# Editing a minibinder against a bacterial DUF1854 protein

The target is a bacterial DUF1854 domain-containing protein.

Target sequence: MTYSPLPSPISASWYRSCEVASLHYESNAVIVDLVDDDGRKWRLRFTDIQACKVTAEECAVDIIDQLPQAAGIFVTEGSDWLKALGKGQIPFLDKSKHFVVPSYDEVVEVVAWNLEVELLDRVDELNDRRGTPADGVEVG

Starting minibinder: SLVYTLKVVFVPKGESVDQAIENAIEEYFKEGYVVEKDTILVIEDEDGNHNVYFFEISIPDYLRR

Modelled complex:
């Protein structure tokens, strides 16, 4: 089993430098909000989920030690977890991918068909969500 | 906000990976998507096939030429 870094725009300077800000499961999806080294917030939307697990980083040393470089998201080849779920035996898993998201406190692993990554510009989008006060307000 | 969608192209053993990538880029562009070239990852599986992973973004019609 090997881990390959998805060359995404997420900034990671070392193997666990990103932080999971939130993780939640909703119908057939797992949403991971990740803060990268530049302080940018990213939304990883995994859809058509077959499995998900979160492991405290202290318990995930085997995964962390096998990561070939710093990156925000990895995909596996020859995944033992996928094989155990039945990949190669049941067609439902033919498109399934084993993704790994390492972070400071935990490793998130997701088996899913699809992944979308969205930049949530924390400064701009959060300010817009607050219902920015009338223009003309000076910030000291 | 820009949404990057992960795509995977399967390339059977013995077929050209470079040609499959070029064909995929061309096909997705016709559908209104731009492939982020810096995001292309090629992985050989246990059987000698290749899976090509890349991210694409949708482009507004007014930006396509």

All structures and binding changes here are computed predictions, and none has been confirmed by measurement.

## Mutant 1: F55->L

F55, on the binder's third strand, rests against target L6, S8 and V117. The binder is changed by F55->L, and the predicted result is impaired binding. The mutant cannot be placed reliably, perhaps because leucine covers less of this largely nonpolar patch than an aromatic ring. The starting design remains the reference.

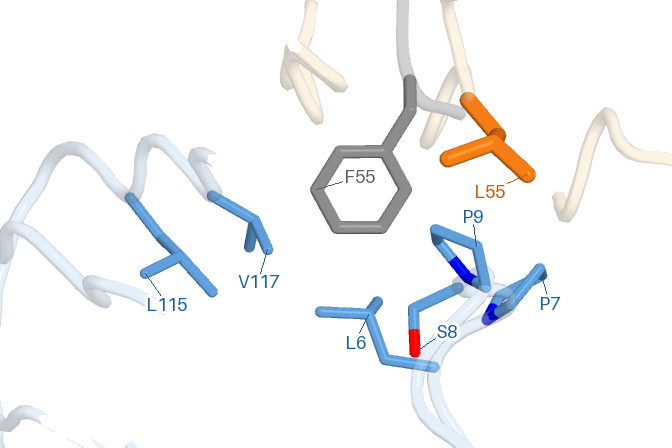
F55->L near target L6, S8 and V117, with the old side chain gray, the new one orange and target residues blue. Each close-up shows one of several predicted models, with close polar atoms joined by dashes; a bond that most other predictions lack is treated as absent in the text.

## Mutant 2: T39->L

Binder loop residue T39 touches target P7. With T39->L, the modelled binder holds the target less firmly. Its position becomes uncertain, and a larger hydrophobic side chain may suit this loop poorly. The reference stands.

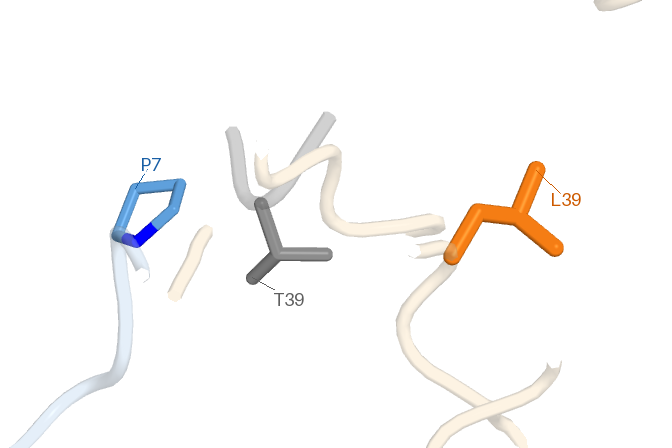
T39->L beside target P7, overlaid on the reference pose.

## Mutant 3: L41->D

L41, on the binder's second strand, contacts target S4. After L41->D, predicted affinity stays about the same. The aspartate meets target P7 instead, and binder Y53 gains a hydrogen bond to target K97. Hydrophobicity seems dispensable here, but the edit is not kept.

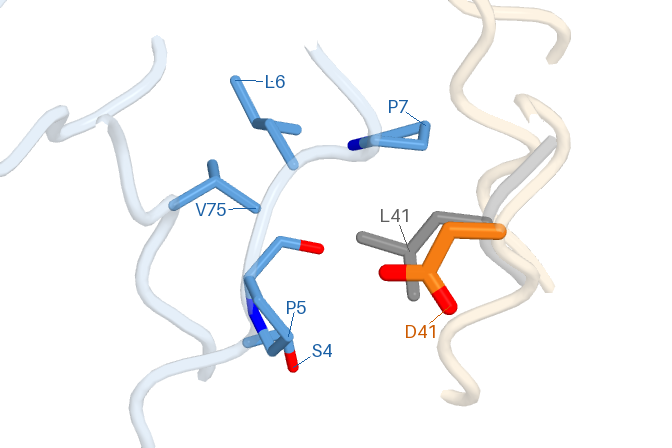
L41->D near target S4, P5, L6 and P7.

## Mutant 4: I43->E/E44->D

Further along that strand, binder I43 lies against target S4 and E77, while E44 grazes target E77. Per the model, I43->E/E44->D probably impairs recognition. No dependable arrangement emerges. A new carboxylate beside target E77 could be repelled, though the edits are not separated. Both are dropped.

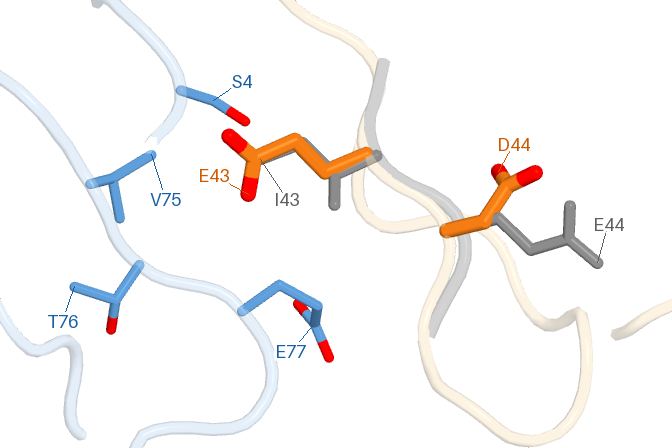
I43->E/E44->D near target S4, V75 and E77, overlaid on the reference pose.

## Mutant 5: K30->N

K30, in the binder's first helix, has no lasting target contact. Swapping in asparagine is predicted to make a much stronger binder. N30 also stays clear of the target, while binder F55 gains target L115 and binder V8 loses target K97. These shifts hardly explain so large a gain, which may be indirect. This mutant becomes the reference.

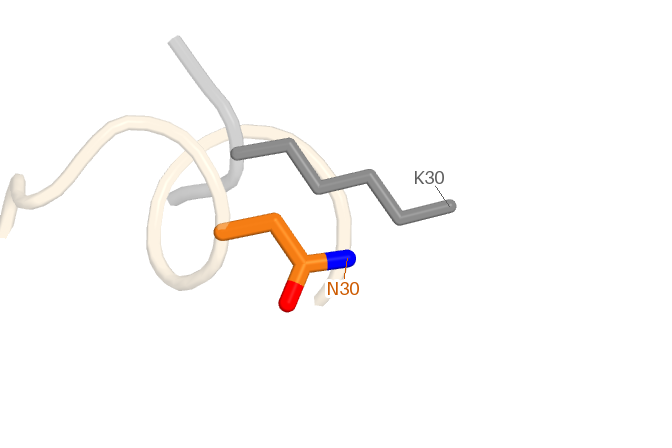
K30->N, with no target residue close enough to draw.

## Mutant 6: E26->R/N51->T

Binder E26 sits in the first helix, off the interface, and third-strand N51 hydrogen-bonds to target K97. For E26->R/N51->T, the predicted consequence is impairment. R26 makes no steady contact, T51 only brushes target K97, and binder E46 loses its salt bridge to target K83. The lost polar links may be responsible. The reference is unchanged.

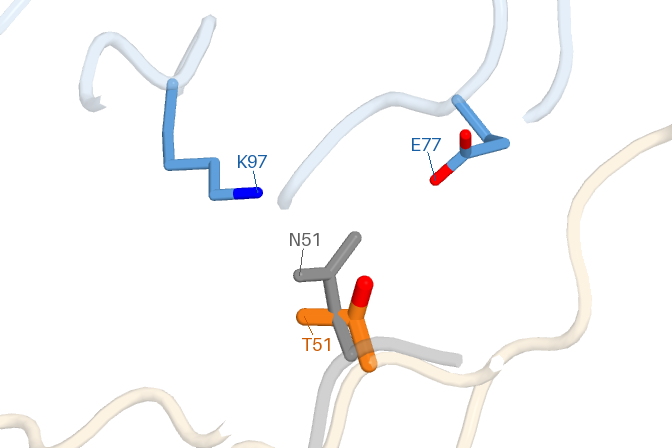
N51->T near target E77 and K97.

## Mutant 7: I43->V/E56->I

Binder I43 contacts target S4 and E77, whereas third-strand E56 has no steady partner. With I43->V/E56->I, the modelled binder grips more firmly. V43 keeps only target E77, and I56 stays off the interface. Binder D45 gains target E77, and F55 loses target L115. Valine may fit more easily, or isoleucine may stabilize its strand, but neither can be credited alone. Both enter the new reference.

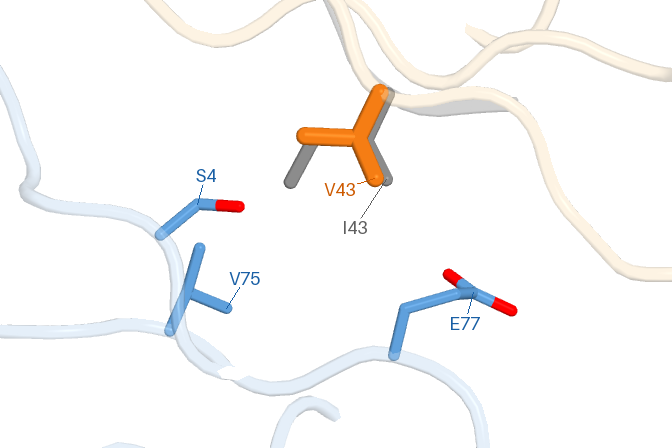
I43->V near target S4, V75 and E77.

## Mutant 8: D38->E/P60->E

Neither D38, in a binder loop, nor P60, in its second helix, consistently touches the target. With D38->E/P60->E, affinity will probably stay put. E38 just reaches target P7, and E60 remains unengaged. Binder L41 replaces F55 against target P7, while binder N51 and Y53 gain hydrogen bonds to target E77 and K97, respectively. The rearrangements may cancel out, and the reference stays.

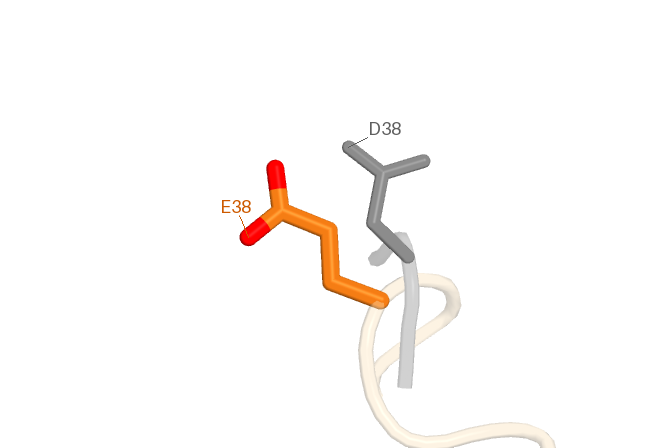
D38->E, with no target residue close enough to draw.

## Mutant 9: L6->I/T39->Y

Binder L6, on the first strand, nestles against target L6, F99 and L115 and forms a backbone hydrogen bond with the last. Binder T39 touches target P7. Per the model, L6->I/T39->Y severely impairs recognition.

I6 retains only target L115, including the backbone bond, while Y39 spreads over target P7, S8 and P9. Among other shifts, binder Y4 loses target W42. Isoleucine branches nearer the backbone and may fill the hydrophobic patch poorly, though tyrosine could share the blame. Neither is kept.

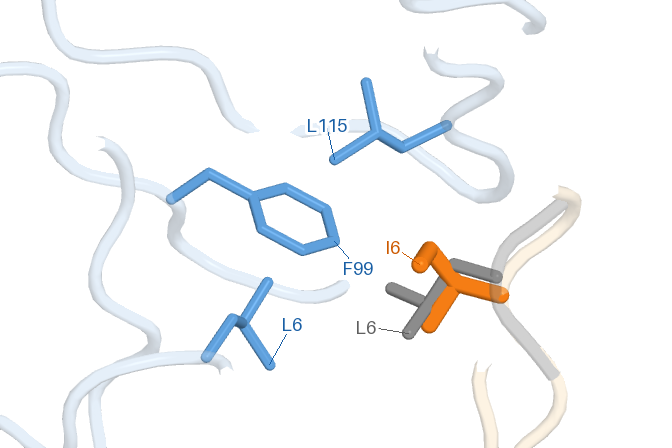
L6->I against target L6, F99 and L115.

## Mutant 10: V9->I/D38->E

The binder's first-strand V9 and loop D38 both lack steady target contacts. Swapping in V9->I/D38->E is expected to leave a weaker binder. I9 stays clear, and E38 skims target P7. Binder D45, E46 and F55 lose target E77, K83 and P7, respectively, which may account for the decline. The reference holds.

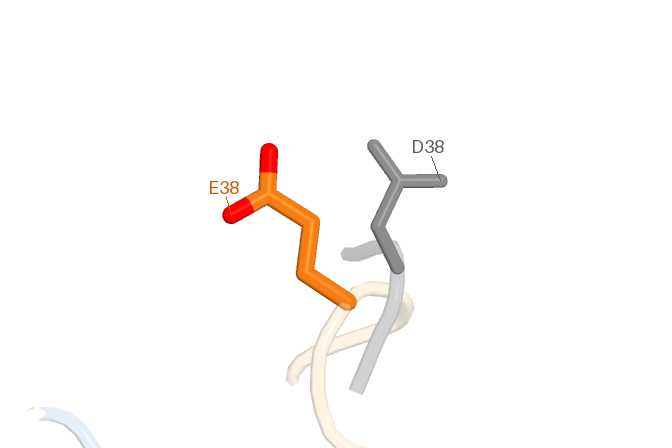
D38->E, with no target residue near enough to show.

## Mutant 11: E46->W/F55->H

Binder loop residue E46 forms a salt bridge with target K83, and binder F55 covers target L6, P7, S8 and V117. What follows E46->W/F55->H is a large predicted impairment. The model finds no trustworthy complex. Tryptophan cannot form the salt bridge and histidine is more polar than phenylalanine, so either could contribute. Both are discarded.

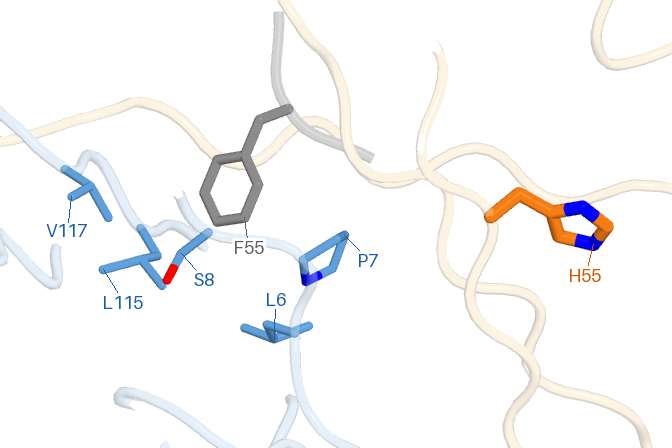
F55->H near target L6, P7, S8 and V117, overlaid on the reference pose.

## Mutant 12: V9->I

Binder V9, which has no regular target partner, is now edited alone. With V9->I, the modelled binder holds about as firmly. I9 likewise makes no steady contact, suggesting that mutant 10's decline involves D38->E or the combination. The reference keeps V9.

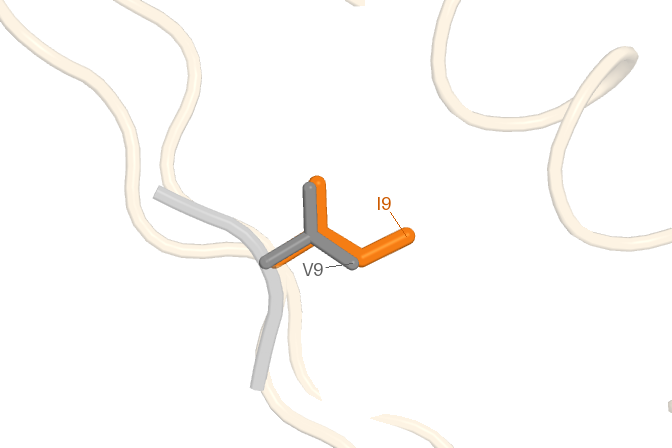
V9->I, with no target residue close enough to draw.

## Mutant 13: Y53->Q

Y53, on the binder's third strand, lies against target L6, V75 and K97. After Y53->Q, affinity will probably fall sharply. The binding mode becomes unclear. Glutamine can hydrogen-bond but lacks the broad ring that likely covers these nonpolar side chains and the lysine's stem. Y53 stays.

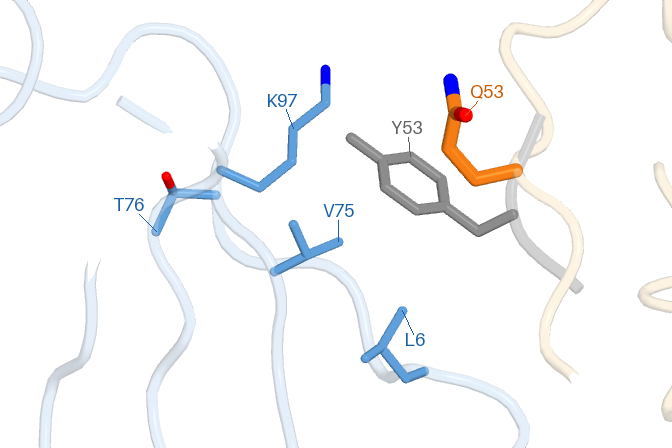
Y53->Q near target L6, V75 and K97, overlaid on the reference pose.

## Mutant 14: L41->R/F55->L

In the reference, binder L41 touches target S4 and L6, and binder F55 spans target L6, P7, S8 and V117. Per the model, L41->R/F55->L greatly impairs recognition. No reliable placement results. Losing the ring is a likely cause, given mutant 1, and the long, charged arginine may add to the cost. Neither edit is retained.

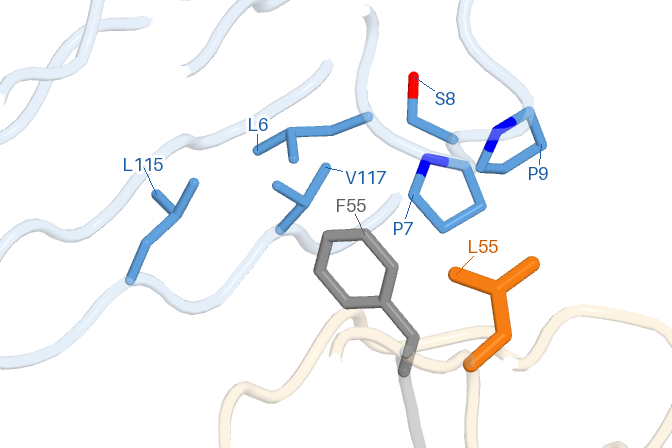
F55->L near target L6, P7, S8 and V117.

## Mutant 15: V43->F/E46->D

Binder V43 meets target E77, and binder E46 pairs with target K83. Swapping in V43->F/E46->D is predicted to leave a far weaker binder. F43 still touches target E77, but D46 loses the salt bridge. Binder D45 and N51 let go of target E77 and K97, which binder Y53 and V8, respectively, pick up. Phenylalanine may crowd its neighbors, and aspartate may be too short. The reference stands.

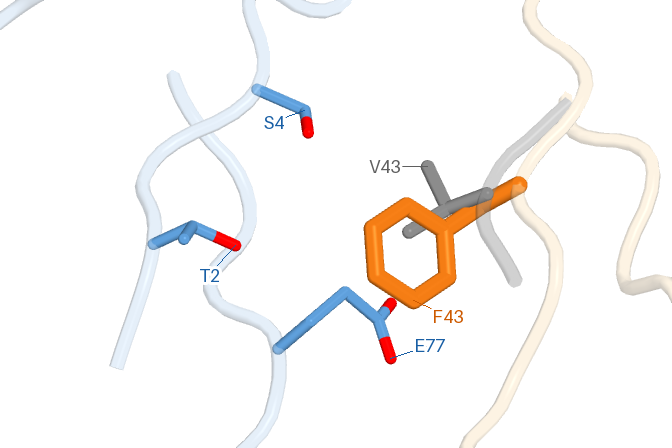
V43->F near target T2, S4 and E77.

## Mutant 16: Y4->I/E46->D

Y4, on the binder's first strand, contacts target P9, W42 and V117, with a backbone hydrogen bond to the last. Binder E46 bridges to target K83. Y4->I/E46->D leads to a predicted impairment. I4 keeps everything except target W42, and D46 again makes no steady contact. Shorter reach at either position could explain this. Both edits are dropped.

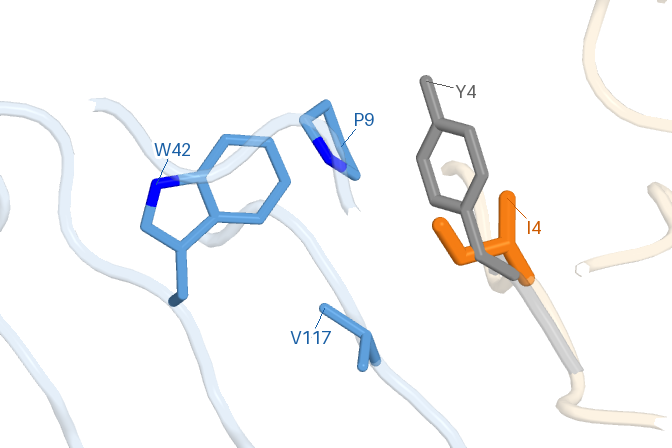
Y4->I near target P9, W42 and V117.

## Mutant 17: Y4->F

This edit removes only the hydroxyl from binder Y4, whose partners are target P9, W42 and V117. With Y4->F, the modelled hold is about as firm. F4 preserves those contacts and the backbone bond, and binder L41 gains target P7. The hydroxyl thus seems expendable. The reference retains Y4.

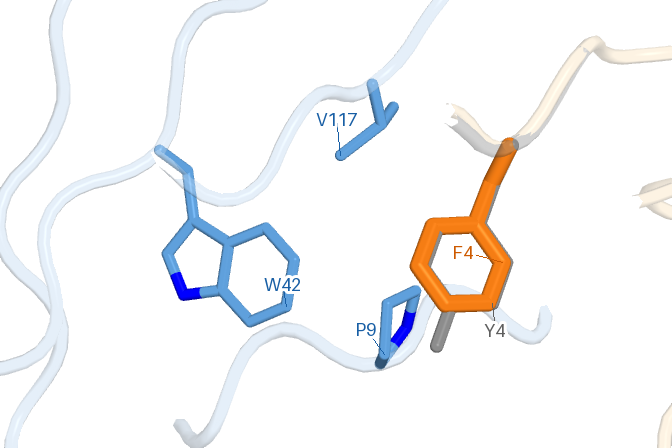
Y4->F against target P9, W42 and V117.

## Mutant 18: S1->L/Y53->L

The binder's terminal S1 touches and hydrogen-bonds to target E118, while binder Y53 covers target L6, V75 and K97. With S1->L/Y53->L, affinity will probably drop steeply. The model cannot settle on a complex. Together with mutant 13, this suggests that the ring matters, although losing the serine hydroxyl may also hurt. Neither edit is kept.

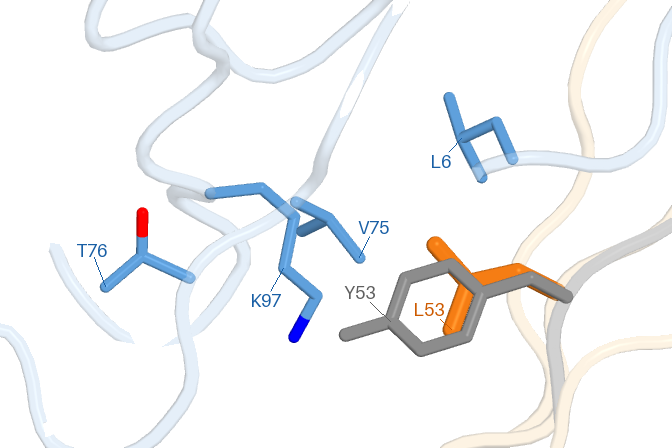
Y53->L near target L6, V75 and K97, overlaid on the reference pose.

## Mutant 19: T39->Q/P60->E

Binder T39 rests on target P7, and binder P60 lies off the interface in the second helix. Per the model, T39->Q/P60->E probably enhances recognition. Q39 only grazes target P7, E60 makes no steady contact, and the hydrogen bond to target K97 passes from binder N51 to Y53.

A flexible polar residue may suit this loop better than the leucine or tyrosine tried earlier. P60->E brought no net gain in mutant 8, but it may still contribute in this pairing. Both edits enter the new reference.

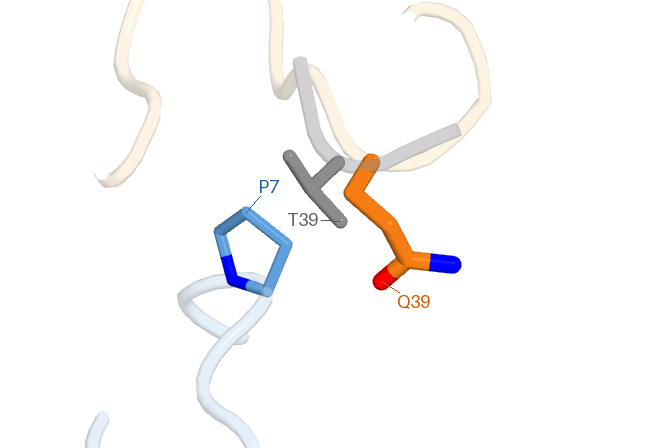
T39->Q beside target P7.

## What this target wants from a binder

The best design carries K30->N/T39->Q/I43->V/E56->I/P60->E and is predicted to bind far better than the starting one.

Final minibinder: SLVYTLKVVFVPKGESVDQAIENAIEEYFNEGYVVEKDQILVVEDEDGNHNVYFFIISIEDYLRR

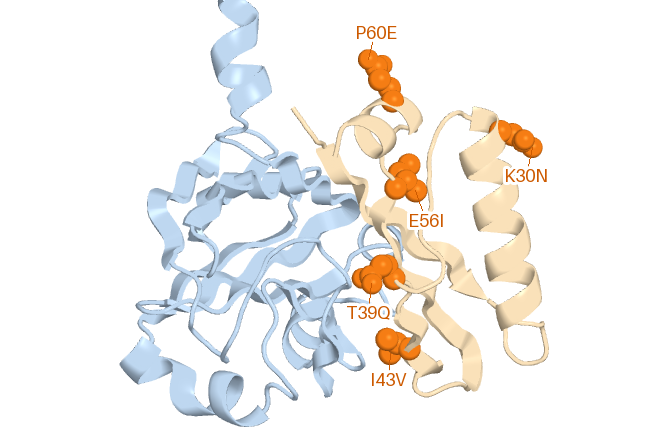
The final complex, with the target pale blue, the binder pale orange and side chains that differ from the start as orange spheres.

The predictions favor a binder whose first strand pairs with the target's, through backbone hydrogen bonds from binder L2, Y4 and L6 to target L119, V117 and L115. Binder S1 adds a hydrogen bond to target E118. Position 4 accepts tyrosine or phenylalanine against target P9 and W42. Leucine appears to suit position 6, against target L6, F99 and L115, though its replacement is never tested alone.

The clearest predicted preferences are binder Y53, over target L6, V75 and K97, and binder F55, over target L6, P7, S8 and V117. Every mutant replacing either ring fares worse, so both are best preserved.

On evidence mostly from paired edits, the predictions favor a small nonpolar residue at binder position 43, avoiding acidic or bulky ones beside target E77, and a polar residue over a large hydrophobic one at 39. Position 41 tolerates aspartate. Glutamate looks safer than aspartate or tryptophan at 46, although its salt bridge to target K83 is not among the final model's main contacts. Binder R64 sits near the like-charged target R122, a possible liability left untested.

Finally, the predictions favor binder N30, which brings the largest single-step gain without any steady target contact, so positions outside the interface deserve attention too.